# Reading a minibinder's interface with a PemK/MazF toxin

The surface this binder covers, on a type II toxin-antitoxin system PemK/MazF family toxin, spans strands, loops and helices. Leucines and a serine lie on the strands, tyrosine, cysteine, glutamate and proline are among the loop residues, and the helices carry both nonpolar and charged side chains.

Target sequence: MFSDKRRGDIWWMVDTHRKPADTCLIRGDRPVIVVSSDSANQTGNTVTVVPMTSSPARLARGDGYCDNVLLLGYGEPSMALPRQVHGADRADLQQYLGHLTDADMRRLDAALQSALGL

Starting minibinder, 89 residues: MELLEKIKKIAKKKGMSPAIVVAYLLMKAAQKKGDEKSFEVSDKLAKIIMKNPNDEEVFEKALKIFSEKTGMSEEELEETLKELEKMLQ

Folding the sequences together gives this model.
């Protein structure tokens, strides 16, 4: 019962938020990376996550955002989108998919610091 | 550089930015080397590439710098590119 969500875990998240069809925010069920601390994950009903995308449109744009983190070895080549970090209901994380390597987690940590001005 | 032309062909075939394919190649090559220096070099170069996504001279320099700093030959990078292509859907 206590936290089966650890910092660095990759989970399939069901997207229960309503967003306009033309939103610039990432939408839909997708993998997310838990970035809230392990102690925070043990309390309350929420976790903090960074969404991932393998979307051809995002990959094809080549937009060069240095905050995005390229990921290999977790299924399809993908990007973490740290500028879209958000809270999530822990119940919406429904399938464990894996865990980031320490190296990829360090890259994500640096990208979060950059994206958040810390 | 012949490697960069192969990268551009794959990028076009897959509907991807060449910058992103170069960045993925360096990341996969660093994974194959497995040492901390290769990861650090790939991370720094990927950031430069992503800041300069339309500059093929930057891509070419990044590939050469990675090869020089890690000791991975262009032939090894070409083989890594073939492996990466199989991963790209």

Every structure and outcome here comes from computation, and none from measurement. Each round mutates the best design so far, called the reference. The first reference is the starting design, which has no reliably predicted position on the target.

## Round 1: Ile20→Val

Ile20→Val, in the binder's second helix, is predicted to impair binding. Valine keeps the branched shape with one carbon fewer, but neither design docks convincingly, so contacts cannot explain the result.

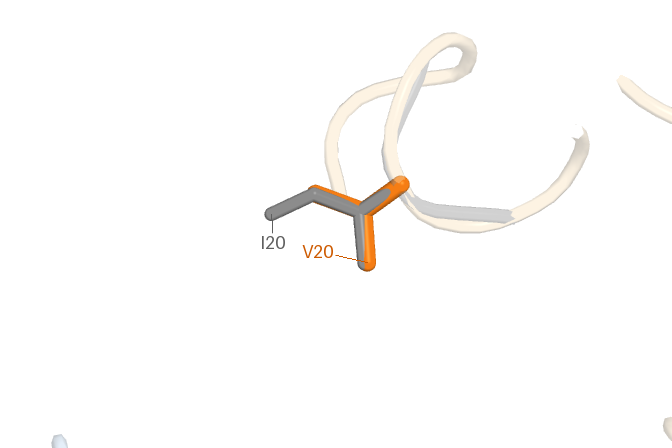
Ile20→Val with the old binder overlaid on the new pose, old side chain gray and new orange; target residues, blue in close-ups, are too distant to appear. Each close-up shows one of several predicted models, with close polar atoms joined by dashes; the text follows the consensus of the predictions, so the two can differ.

## Round 2: Pro53→Gln/Leu84→Ile

With Pro53→Gln/Leu84→Ile, the modelled interface deteriorates. A binder loop loses its rigid proline, and helix 5 gains a residue less suited to helices. Either could matter, but the placement remains uncertain.

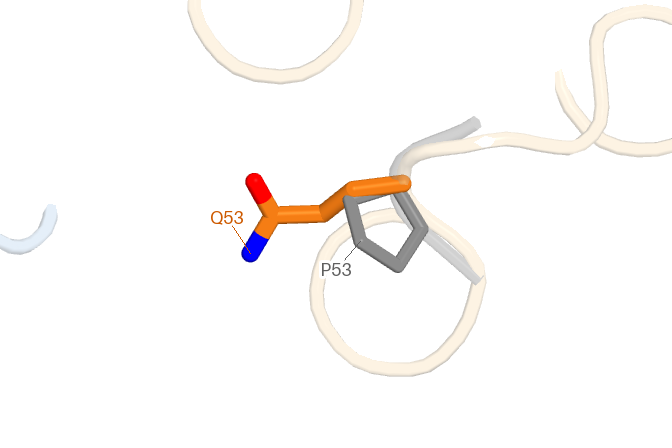
Pro53→Gln with the old binder overlaid on the new pose and no target residue near enough to draw.

## Round 3: Ser17→Arg/Met50→Ile

Ser17→Arg/Met50→Ile is predicted to impair binding. The pair adds a long, positive side chain to a binder loop and a branched one to helix 3. Neither has identifiable target partners without a dependable pose.

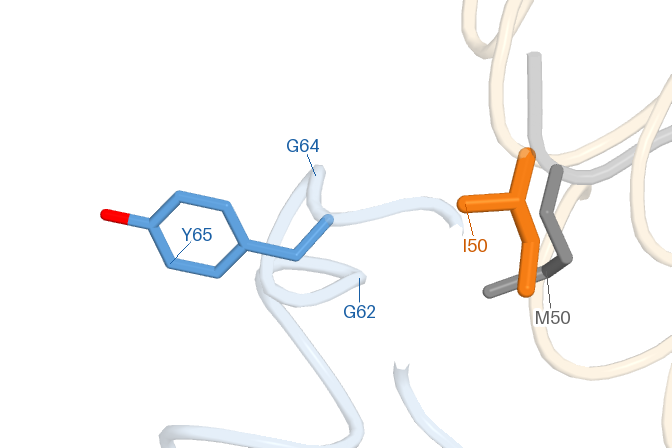
Met50→Ile with target Gly62, Gly64 and Tyr65.

## Round 4: Leu88→Ala

The modelled interface deteriorates with Leu88→Ala. Alanine removes most of a nonpolar side chain from the binder's terminal loop, and how the proteins meet is still unresolved.

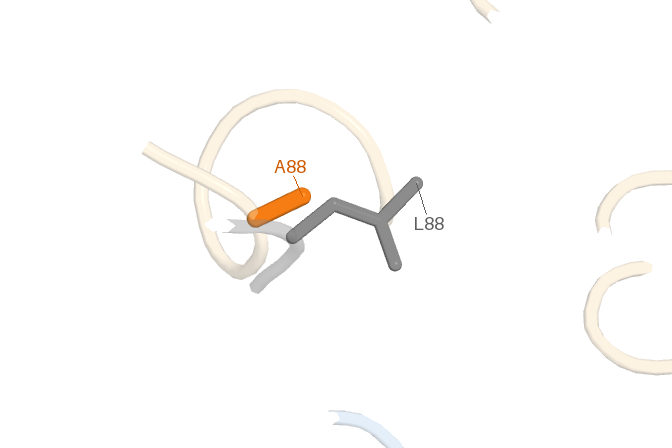
Leu88→Ala with the old binder overlaid on the new pose and no target residue in range.

## Round 5: Gly15→Leu/Gln31→Val

Gly15→Leu/Gln31→Val is predicted to impair binding. Nonpolar residues replace a flexible loop glycine and a polar helix 2 residue, without settling the binder into a credible position. The starting design remains the reference.

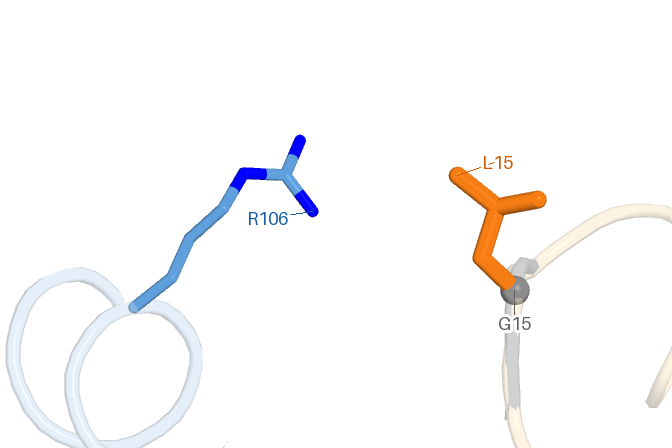
Gly15→Leu with target Arg106, the old binder overlaid on the new pose.

## Round 6: Tyr24→Phe/Leu88→Phe

With Tyr24→Phe/Leu88→Phe, the modelled interface improves greatly, and both mutations are carried forward. The binder now has a well-defined pose. Its Phe24, on helix 2, rests against target Leu70, Leu72, Pro77 and Ser78, while its Phe88 also meets target Pro77.

Phenylalanine is tyrosine without the hydroxyl, a group that is costly to bury unless it finds a good hydrogen bond. A plain ring may therefore suit this largely nonpolar patch. Aromatic rings also stack well on proline, which could favor Phe88. Because the mutations arrive together, neither can take the credit alone.

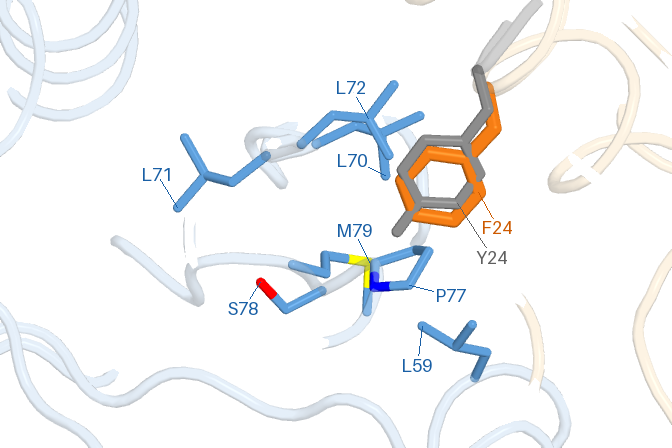
Tyr24→Phe among target Leu59, Leu70, Leu72, Pro77 and Ser78.

## Round 7: Met50→Ile

Met50→Ile, now alone and on the new reference, is predicted to impair binding. Both side chains reach from helix 3 to target Tyr65. Nearby, binder Lys51 gains a contact with target Cys66, while binder Pro53 loses target Tyr65. Flexible methionine may follow this target loop better than isoleucine, which branches next to the backbone.

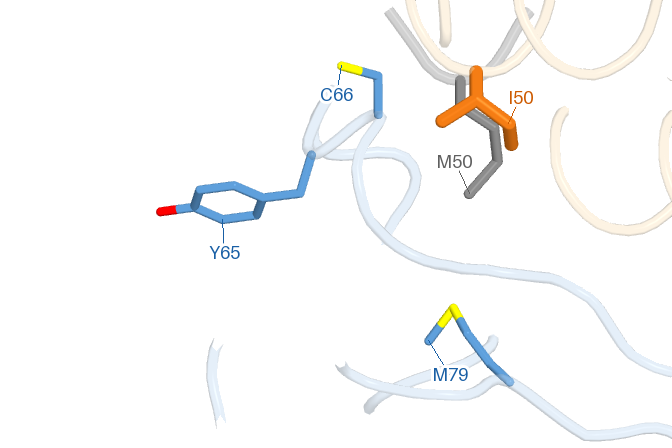
Met50→Ile with target Tyr65, Cys66 and Met79.

## Round 8: Met27→Ile/Phe88→Thr

The modelled interface deteriorates with Met27→Ile/Phe88→Thr. On helix 2, Met27 spans target Leu70, Leu71 and Leu72, whereas isoleucine misses Leu71. Binder Thr88 still meets target Pro77, though without a ring.

Elsewhere, binder Gln31 loses target Leu72, and binder Met50 and Pro53 leave target Tyr65. New contacts from binder Lys51 to target Cys66 and binder Pro53 to target Gly62 apparently do not compensate. Poorer nonpolar coverage at either mutated site could be responsible.

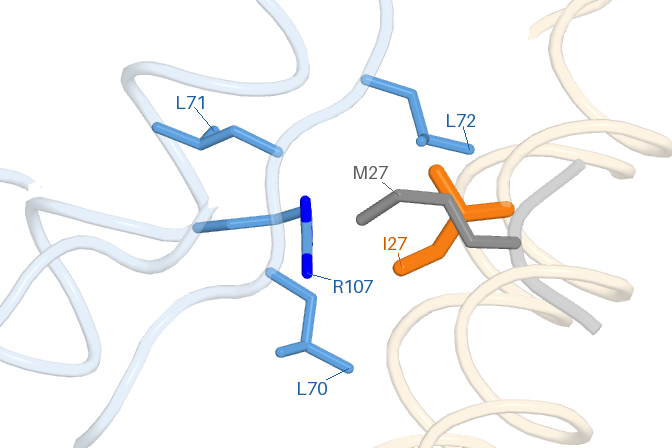
Met27→Ile with target Leu70, Leu71, Leu72 and Arg107.

## Round 9: Glu36→Leu/Leu84→Met

Glu36→Leu/Leu84→Met is predicted to impair binding severely. In the reference, Glu36 on helix 3 has no consistent target partner, and Leu84 on helix 5 only grazes target Leu72. Yet the variant can no longer be placed reliably. Such sparse contacts do not explain so large a loss.

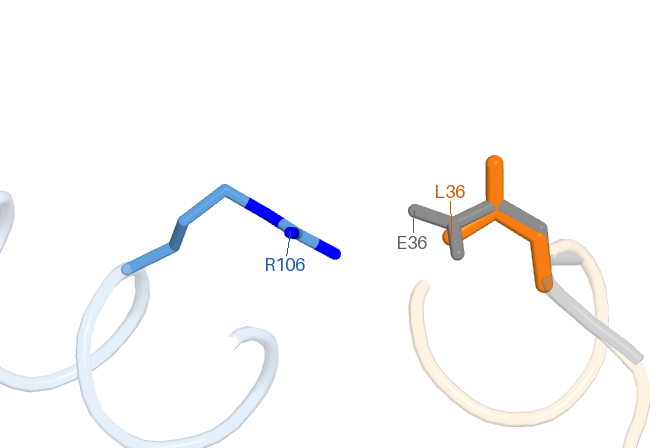
Glu36→Leu with target Arg106, the variant overlaid on the earlier pose.

## Round 10: Met27→Leu

Met27→Leu is predicted to improve binding, and this design becomes the reference. Leucine keeps methionine's contacts with target Leu70, Leu71 and Leu72. In addition, binder Met50 and Lys51 now reach target Cys66, and binder Leu84 settles against target Leu72.

Leucine is less flexible than methionine and branches farther from the backbone than isoleucine, so it may seat helix 2 more snugly on the target's leucines. That reading fits round 8, although a second mutation clouds the comparison.

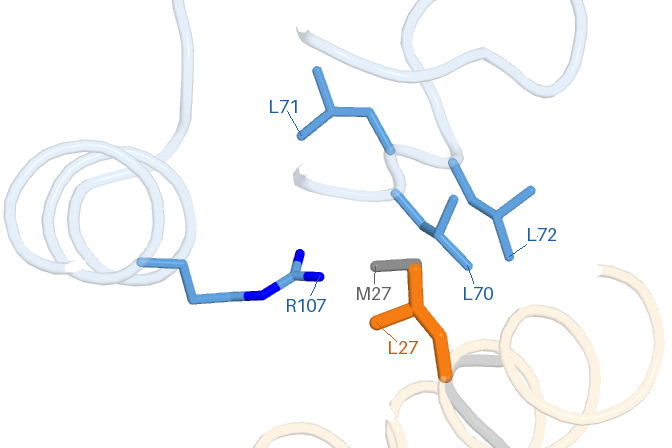
Met27→Leu with target Leu70, Leu71, Leu72 and Arg107.

## Round 11: Phe39→Tyr

Phe39→Tyr leaves predicted binding essentially unchanged. Either ring, on helix 3, lies against target Ala103 and Arg107, and tyrosine adds a hydrogen bond to target Asp104. That bond may only replace the ones both groups would make with water. The reference keeps Phe39.

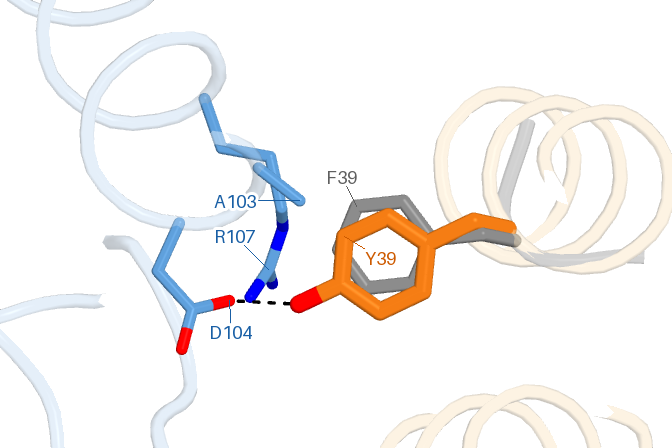
Phe39→Tyr with target Ala103, Asp104 and Arg107.

## Round 12: Leu4→Met/Met16→Leu

With Leu4→Met/Met16→Leu, the modelled interface deteriorates. Position 4, in helix 1, has no lasting target contact in either form, and loop position 16 touches target Leu59 in both. Farther away, binder Asp43 stops packing against target Arg107. This suggests a shift in seating that cannot be assigned to either mutation.

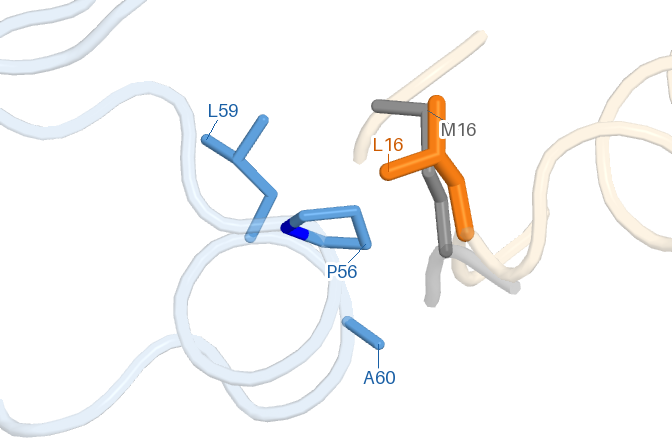
Met16→Leu with target Pro56, Leu59 and Ala60.

## Round 13: Lys47→Glu

Lys47→Glu is predicted to impair binding sharply. The helix 3 lysine merely brushes target Cys66, and glutamate finds no stable partner. Binder Met16, Phe24 and Met50 lose target Leu59, Ser78 and Cys66, respectively, while binder Met87 gains target Leu72.

Reversing the charge may disturb electrostatics within the binder or across the interface. A residue can evidently matter while making little direct contact.

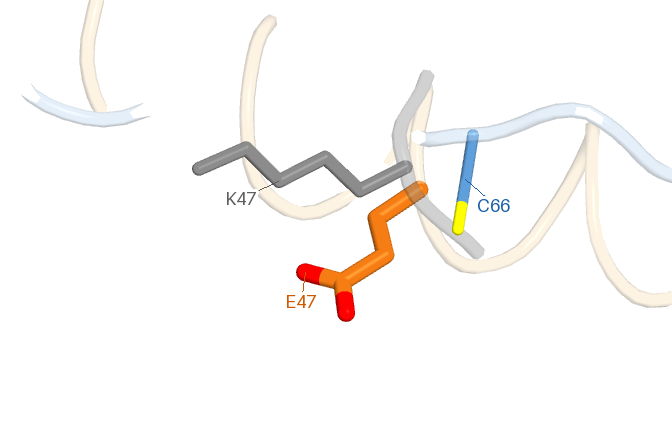
Lys47→Glu with target Cys66.

## Round 14: Phe24→Asn/Phe88→Tyr

The modelled interface deteriorates drastically with Phe24→Asn/Phe88→Tyr. The reference's two rings together cover target Leu70, Leu72, Pro77 and Ser78, whereas the variant has no trustworthy pose. Small, polar asparagine seems a poor match for that patch, but the hydroxyl added at binder position 88 may also contribute.

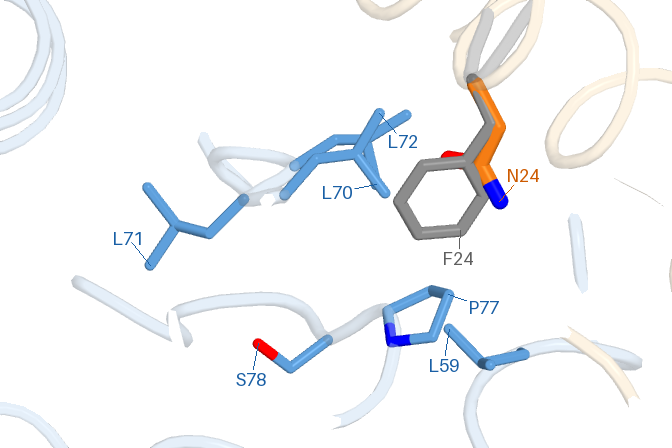
Phe24→Asn with target Leu70, Leu72, Pro77 and Ser78, the variant overlaid on the earlier pose.

## Round 15: Gly15→Ile/Gln89→Leu

Gly15→Ile/Gln89→Leu is predicted to impair binding. Binder loop position 15 only skims target Pro56 and Ala60, even with the added bulk. At the binder's end, Gln89 hydrogen-bonds to target Glu76, while leucine can only lean against it. Losing that polar partner is a plausible cost, as is losing glycine's backbone freedom.

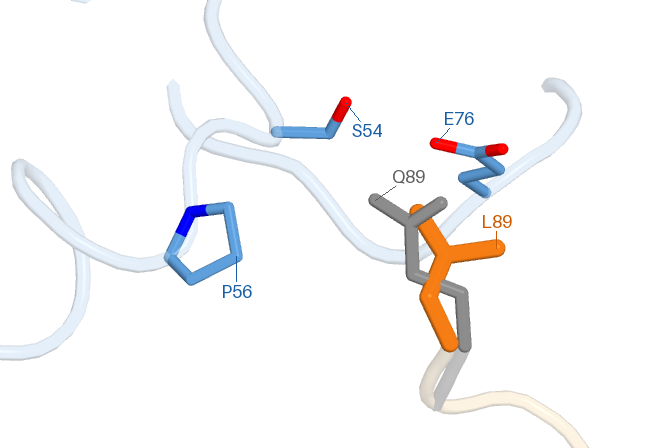
Gln89→Leu with target Ser54, Pro56 and Glu76.

## Round 16: Lys28→Ile

With Lys28→Ile, the modelled interface deteriorates greatly. Both residues touch target Leu72 from helix 2, but binder Met50 loses target Cys66 and binder Leu84 loses target Leu72, contacts gained in round 10. Lysine's long, pliable stem can serve as nonpolar packing, and the stubbier isoleucine may force a less favorable fit.

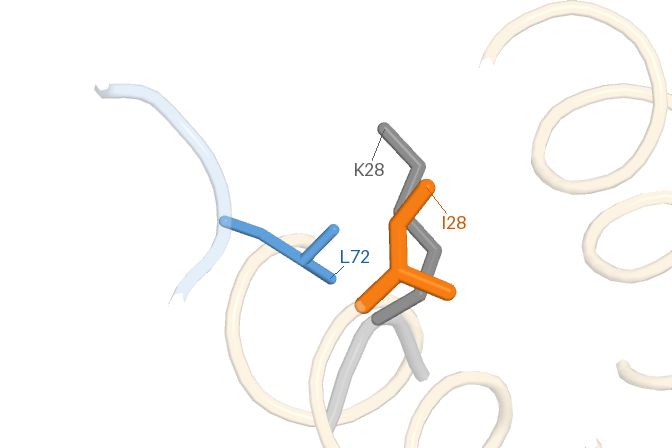
Lys28→Ile with target Leu72.

## Round 17: Ser17→Val/Phe24→Tyr

Ser17→Val/Phe24→Tyr is predicted to impair binding strongly. Binder loop residue Ser17 lightly touches target Leu59, Ala60 and Gly62, whereas valine presses on target Ala60 and Arg61. Binder Tyr24 keeps target Leu70, Leu72 and Pro77, adds Leu59, and hydrogen-bonds to the backbone of target Ser78. Meanwhile, binder Met16 loses target Leu59.

The new bond may not repay burying the hydroxyl, consistent with round 6, or valine may displace the binder's loop. This pair cannot separate the two explanations.

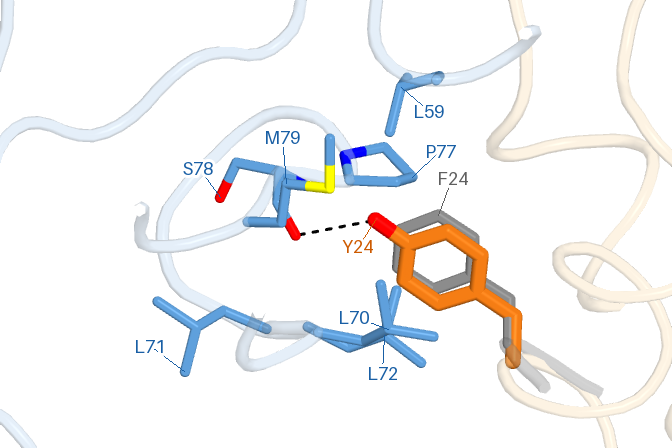
Phe24→Tyr among target Leu59, Leu70, Leu72, Pro77 and Ser78.

## What this target wants from a binder

The best design is the round 10 reference, carrying Tyr24→Phe/Met27→Leu/Leu88→Phe. Its interface is confidently modelled, and its predicted binding is far better than that of the starting design.

Final sequence: MELLEKIKKIAKKKGMSPAIVVAFLLLKAAQKKGDEKSFEVSDKLAKIIMKNPNDEEVFEKALKIFSEKTGMSEEELEETLKELEKMFQ

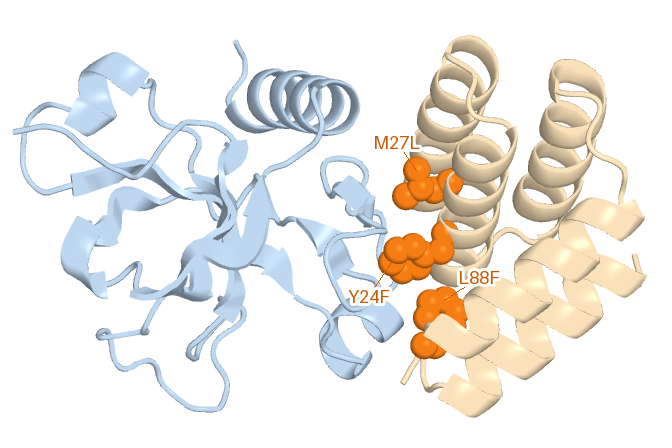
The final complex, target pale blue and binder pale orange, with side chains that differ from the start as orange spheres.

The predictions favor a nonpolar center over the target's Leu70 to Leu72 stretch and Pro77: phenylalanines at binder positions 24 and 88, supported as a pair, and leucine at 27. Binder Lys28, Leu84 and Met87 complete this packing. Binder Met16 and Ile20 cover target Leu59, and a flexible methionine at 50 fits target Tyr65, Cys66 and Asn68. At binder position 39, either phenylalanine or tyrosine suits target Ala103 and Arg107.

The favored design also has polar links, none tested in isolation: binder Gln31 to the backbone of target Leu72, binder Gln89 to target Glu76, and a salt bridge from binder Asp43 to target Arg107.

The predictions argue against glutamate at binder position 47 and isoleucine at 28 or 50. Less directly, since the mutations come in pairs, they disfavor polar groups at 24 and 88, isoleucine at 27, and Glu36→Leu/Leu84→Met. Overall, they favor side chains that preserve packing across the whole site over those that add one contact while loosening others.